User: The target is a DUF7662 domain-containing protein from Clostridium.

Target sequence: MINDYKFQKLMDFFKQNQGNEIRLAYAEIEKIVGFKLCPSAYKYRPYWNSTKTHTITRAWIENGWKISYLKLGEYIEFKRD

Starting nanobody, numbered sequentially: EVQLVESGGGLVQPGGSLRLSCAASDYTFSIYAMGWYRQAPGKGREFVAAISIIGITNYADSVKGRFTISRDNSKNTVYLQMNSLRAEDTAVYYCAAAKTLYSPPDYWGQGTQVTVSS

The two are predicted to dock like this:
Amino acid sequence: MINDYKFQKLMDFFKQNQGNEIRLAYAEIEKIVGFKLCPSAYKYRPYWNSTKTHTITRAWIENGWKISYLKLGEYIEFKRD
Amino acid sequence: EVQLVESGGGLVQPGGSLRLSCAASDYTFSIYAMGWYRQAPGKGREFVAAISIIGITNYADSVKGRFTISRDNSKNTVYLQMNSLRAEDTAVYYCAAAKTLYSPPDYWGQGTQVTVSS
């Protein structure tokens, strides 16, 4: 019943996307999840590479996507893996 | 590369409506933010409206409430519904594609003329 994965809506977005590529601006990610990303997402590239189980990266890695390009603070490109 | 072709321009009376369409070539449409710009004679090109891949929209203050941008990804097409047209809306309207809603455009169409005149 209770879903405590903070980025579940982002995970659902990646589950449902049928394309092979996608580009999301930070504002688009924030619209999808319904909250502002933390300062670390804007300041530190490692935020986007964390492999810990409760981090944002789970949202796309578990659905067969990978980051193909990161422009810190602006947008992220993803490709199917 | 993205190729953009506008249509739907024409002559209309003040208070009238027009709907502009912009057909994008091929598969890259789904990853670009799409927008409309316009240029009146003797003036610079100005932003009108843009829409992101997930439907976030942005409008110039001068067109808010009168113009609506939308996109249909299945047809690789972006639309600009223009209502309550005024003489100052007369311009060549350009479709544009950018990496994100906040990026400068990478690709431009050839433009379509909109003339609002009595």

All structures and binding effects here are predictions and may be mistaken.

What happens with S to L at position 52 and I to D at position 56?

Model: In the binder's CDR2 loop, S52 hydrogen-bonds to target E28, and I56 rests against target E28 and K31. The mutant is a far poorer predicted binder, with no reliable placement on the target. Leucine's side chain cannot hydrogen-bond, and aspartate probably repels E28.

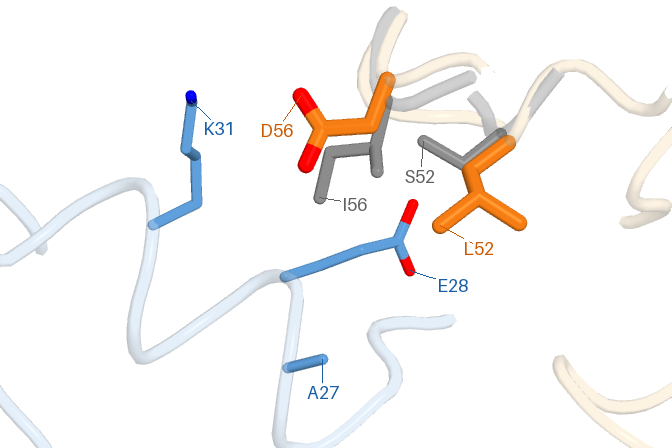
S to L at position 52 and I to D at position 56, overlaid on the earlier pose, with old side chains gray, new ones orange and target A27, E28 and K31 blue. Throughout, dashed lines are the polar contacts of just the one model drawn; the text follows the consensus of the predictions, so the two can differ.

User: What about I to L at position 31, I to V at position 53 and Y to R at position 102?

Model: Binder I31 touches target E21 and makes a backbone hydrogen bond to R23; I53 does likewise with target I22 and E28. Y102 touches target A27. This is a better predicted binder and becomes the best design so far. L31 adds packing against target I22 and R23, perhaps outweighing the lost contact at position 102 and the lost backbone bonds from binder positions 53 and 99.

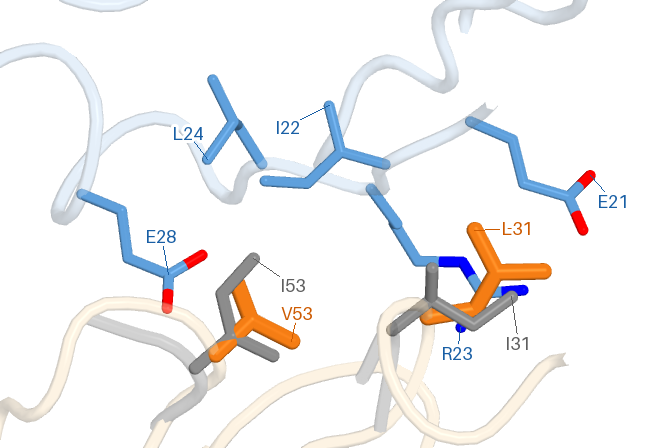
I to L at position 31 and I to V at position 53, beside target E21, I22, R23 and E28.

User: From there, S to Q at position 30 and L to M at position 31?

Model: S30 hydrogen-bonds to the backbone of target E21, and L31 lies along that strand. Together they give a better predicted binder, and both carry forward. Q30 keeps the bond, adds one to target N17, touches I22 and pairs backbones with R23. M31 also reaches target E77, and binder I54 gains a backbone bond to target E28. Longer, flexible side chains seem to cover this surface more fully.

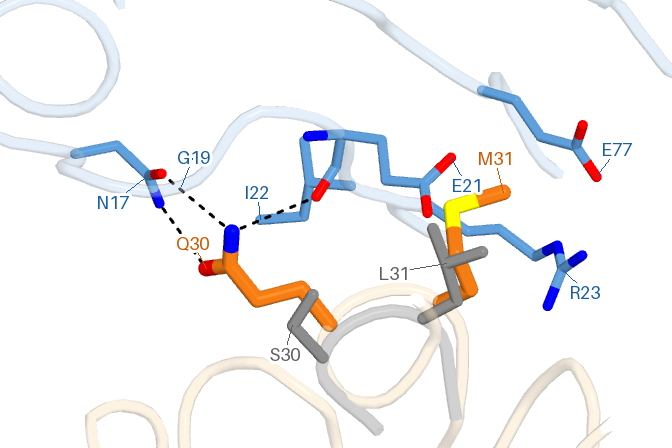
S to Q at position 30 and L to M at position 31, with target N17, E21, I22, R23 and E77.

User: And T to L at position 28 with I to V at position 54?

Model: T28 grazes target E21, while I54 nestles among target F13, E28, K31 and I32. The result is a poorer predicted binder. L28 makes no lasting contact, V54 loses K31, I32 and the backbone bond, and binder Q30 loses several contacts. Valine may be too short for this helical patch.

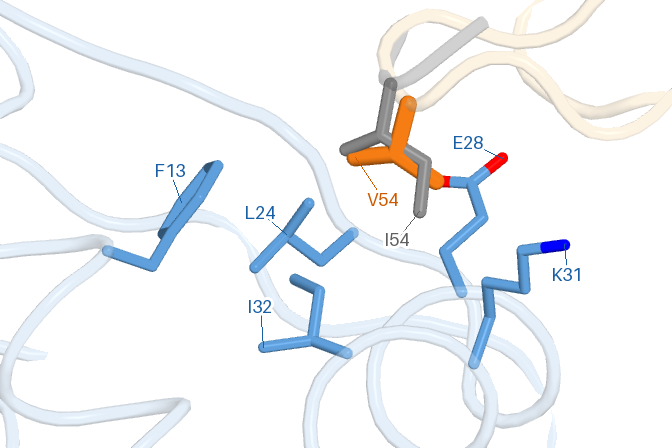
I to V at position 54, facing target F13, E28, K31 and I32.

User: How about M to R at position 31 and T to M at position 100?

Model: M31 spans target E21, I22, R23 and E77; T100 touches target A25 and Y75. This mutant is a much poorer predicted binder, without a dependable pose. Arginine might be repelled by target R23, or methionine might crowd Y75.

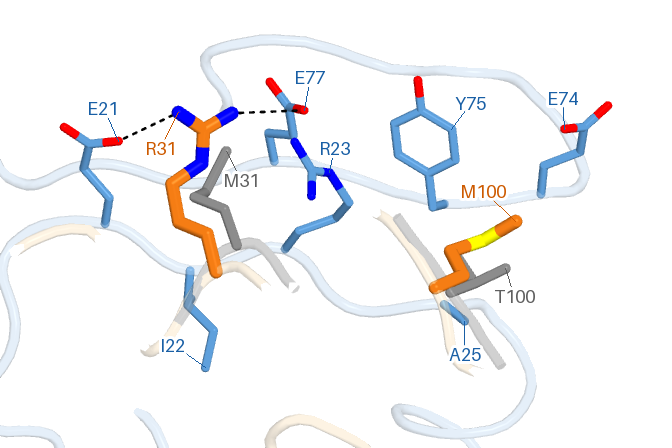
M to R at position 31 and T to M at position 100, near target E21, R23, Y75 and E77.

User: Q to S at position 30 and T to G at position 100?

Model: Q30 bonds to target N17, E21 and R23, and T100 leans on target A25 and Y75. The pair makes a far poorer predicted binder with no clear placement. Both mutations shorten side chains, probably removing support from two loops at once.

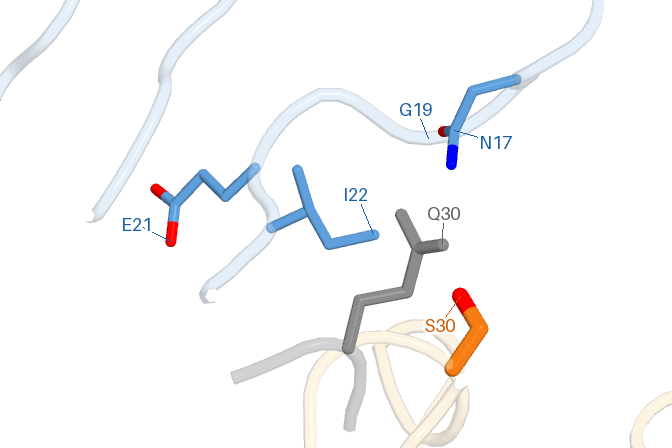
Q to S at position 30, beside target N17, E21 and I22.

User: I to V at position 54 and I to P at position 56?

Model: Both isoleucines cover target E28 and K31. It is a far poorer predicted binder, and its pose is uncertain. The earlier V54 mutant suffers less, so proline may distort CDR2, although that comparison also differs at position 28.

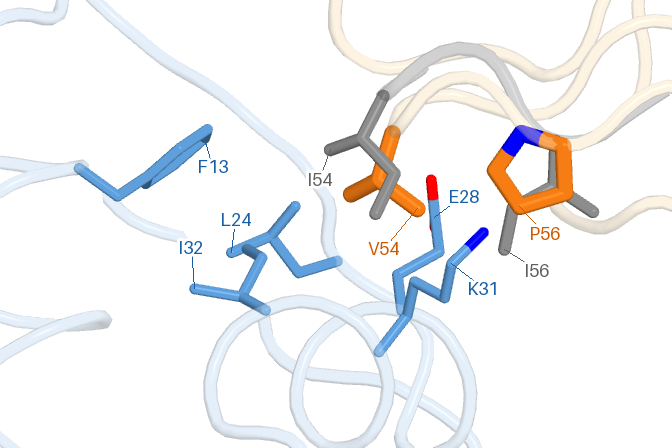
I to V at position 54 and I to P at position 56, overlaid on the earlier pose near target F13, E28 and K31.

User: What of S to T at position 52 and I to F at position 54?

Model: S52 bonds to target E28, and I54 fills the space beside target F13 and I32. A much poorer predicted binder results, lacking a credible pose. Both mutations preserve the general chemistry but add bulk, suggesting a tight fit here.

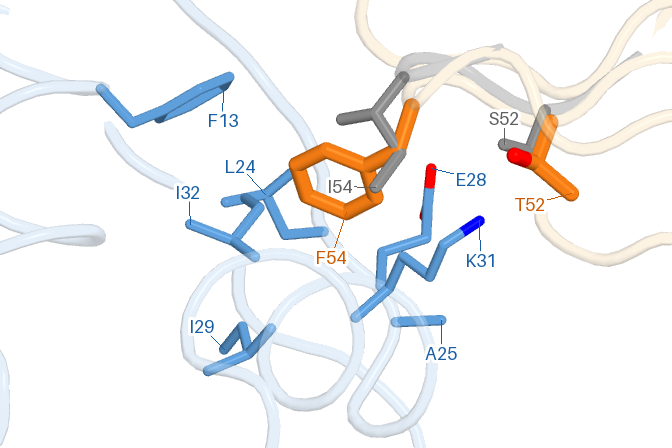
S to T at position 52 and I to F at position 54, overlaid on the earlier pose near target F13, E28 and I32.

User: I to L at position 54 with I to P at position 56?

Model: These isoleucines sit against the target helix bearing E28 and K31. This too is a far poorer predicted binder that cannot be placed reliably. Proline is again a suspect, though leucine's different branching may contribute.

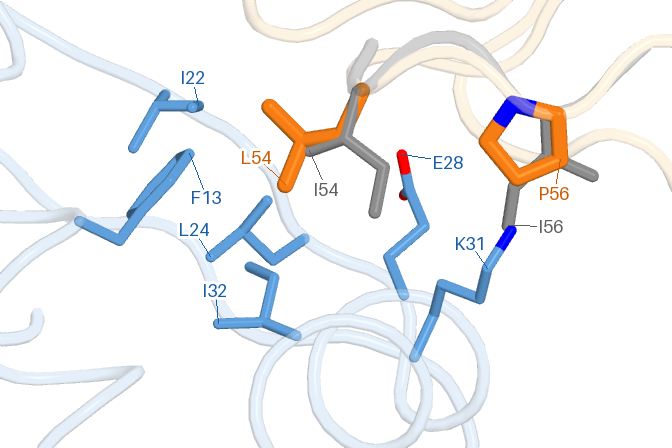
I to L at position 54 and I to P at position 56, overlaid on the earlier pose near target E28, K31 and I32.

User: Y to K at position 27 and T to N at position 28?

Model: Both old residues only brush target E21. The mutant is a better predicted binder and is now the best design so far. K27 has no stable contact, while N28 hydrogen-bonds to E21. An amide donor suits that glutamate and plausibly explains the gain, though neither mutation appears alone.

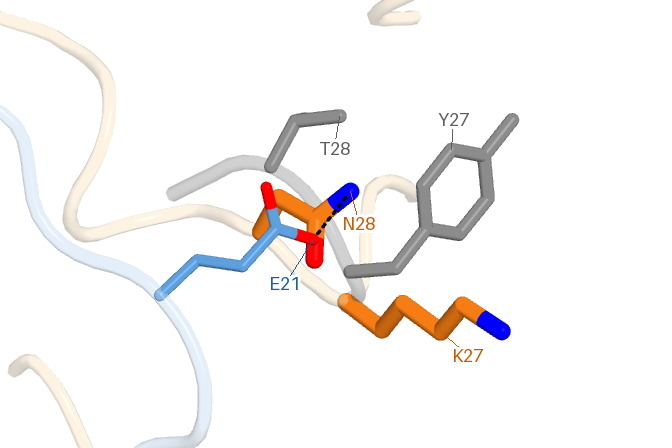
Y to K at position 27 and T to N at position 28, beside target E21.

User: V to S at position 53 and I to V at position 54?

Model: V53 touches target I22, I54 reaches target F13, K31 and I32, and both currently make backbone bonds to E28. This gives a far poorer predicted binder. S53 bonds to the backbone of target R23 instead, and V54 touches only F13 and E28. Binder K99 regains a backbone bond to R23 as Q30 loses its own. The new bonds apparently cannot replace hydrophobic packing.

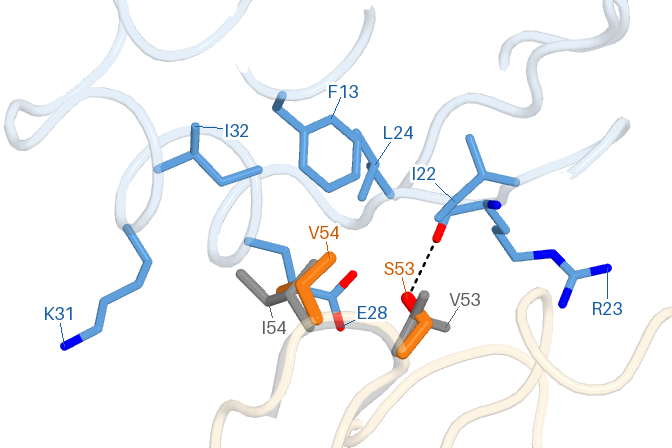
V to S at position 53 and I to V at position 54, among target F13, I22, R23 and E28.

User: Y to F at position 32, S to R at position 52 and R to Y at position 102?

Model: Y32 skims target R23, S52 bonds to target E28, and R102 has no regular partner. The combination is a much poorer predicted binder. F32 and Y102 make no lasting contacts. R52 forms a salt bridge with E28, and binder K99 gains a backbone bond to R23, but binder V53, I54 and I56 each lose an interaction with E28. Arginine's bulk probably displaces the loop.

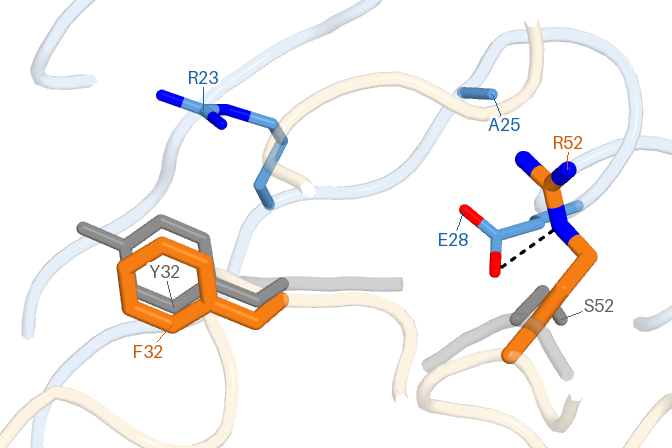
Y to F at position 32 and S to R at position 52, with target R23, A25 and E28.

User: V to W at position 53, I to P at position 56 and K to T at position 99?

Model: V53 meets target I22 and E28, I56 target E28 and K31, and K99 target R23 and Y75. The mutant is a far poorer predicted binder with no trustworthy pose. Tryptophan's size, proline's rigidity or threonine's short reach could each be responsible.

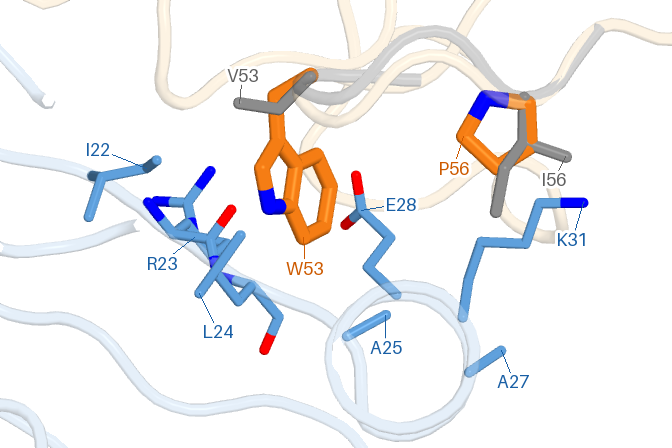
V to W at position 53 and I to P at position 56, overlaid on the earlier pose near target I22, E28 and K31.

User: N to I at position 28 and K to P at position 99?

Model: N28 bonds to target E21, and K99 lies against target R23 and Y75. They yield a far poorer predicted binder. I28 loses E21, which binder K27 now touches. P99 gains a backbone bond to R23 but leaves Y75, and binder Q30 loses most of its contacts. Both loops seem less well seated.

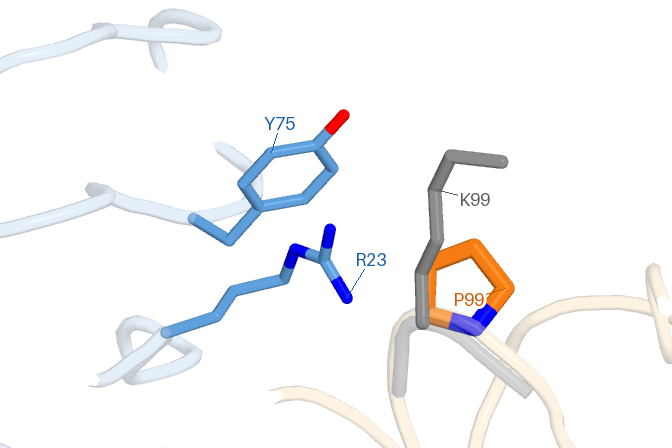
K to P at position 99, beside target R23 and Y75.

User: Y to L at position 32 and I to L at position 54?

Model: Y32 scarcely meets target R23, whereas I54 contacts target F13, E28, K31 and I32. This is a much poorer predicted binder, with its placement unresolved. Isoleucine's shape may matter, or Y32 may support the binder's own loops.

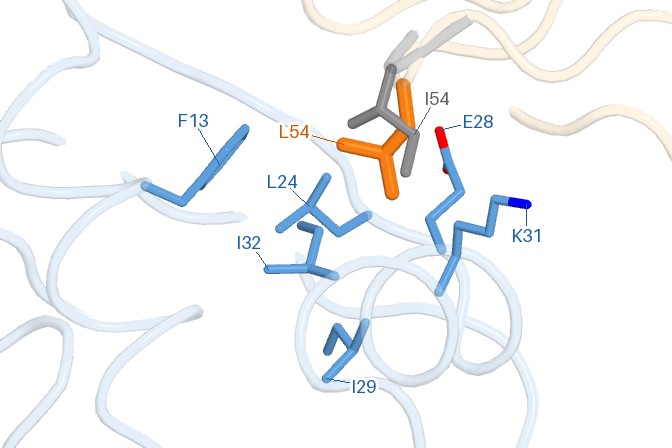
I to L at position 54, overlaid on the earlier pose near target F13, E28, K31 and I32.

User: N to T at position 28, Q to S at position 30 and K to R at position 99?

Model: N28 bonds to target E21, Q30 engages target N17 and E21 through R23, and K99 touches target R23 and Y75. The mutant is a poorer predicted binder. T28 merely touches E21, S30 keeps only the bond to E21's backbone, and binder I54 loses its backbone bond. R99 keeps the packing but brings positive charge close to R23. Lost bonds and repulsion may both contribute.

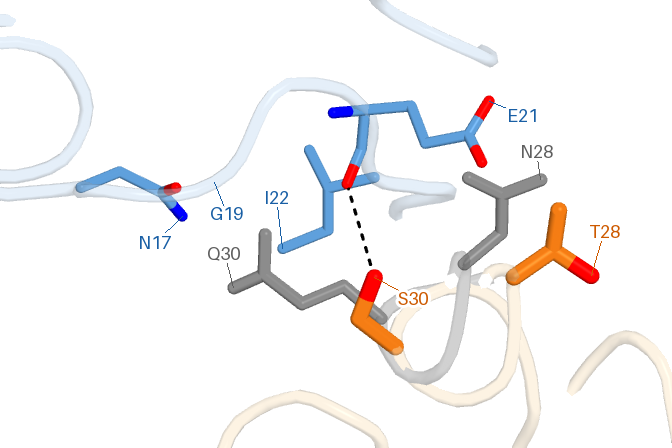
N to T at position 28 and Q to S at position 30, near target N17, E21 and I22.

User: Which design is best overall, and what does this target want?

Model: The best carries K27, N28, Q30, M31, V53 and R102. It is a far better predicted binder than the start, with moderate confidence in its interface.

Its sequence: EVQLVESGGGLVQPGGSLRLSCAASDKNFQMYAMGWYRQAPGKGREFVAAISVIGITNYADSVKGRFTISRDNSKNTVYLQMNSLRAEDTAVYYCAAAKTLRSPPDYWGQGTQVTVSS

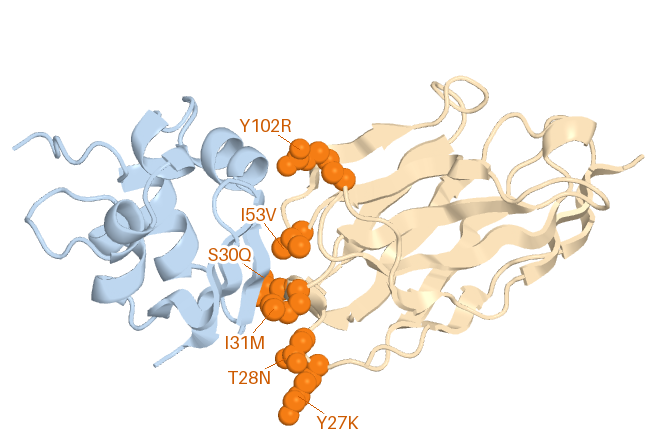
The whole final complex, with the target pale blue, the binder pale orange and side chains that differ from the start as orange spheres.

In CDR1, the predictions favor amides at positions 28 and 30 to hydrogen-bond with target E21 and N17, and a flexible hydrophobic residue at 31 along the target strand. In CDR2, they favor a small hydrogen-bond donor at 52 for target E28, with branched hydrophobic residues at 53, 54 and 56, especially I54 against target F13, K31 and I32. In CDR3, K99 and T100 cover target R23 and Y75.

Because the mutations come in groups, individual preferences remain inferences. The predictions argue against extra bulk or proline in CDR2, shorter side chains at binder positions 30 and 54, and arginine near target R23.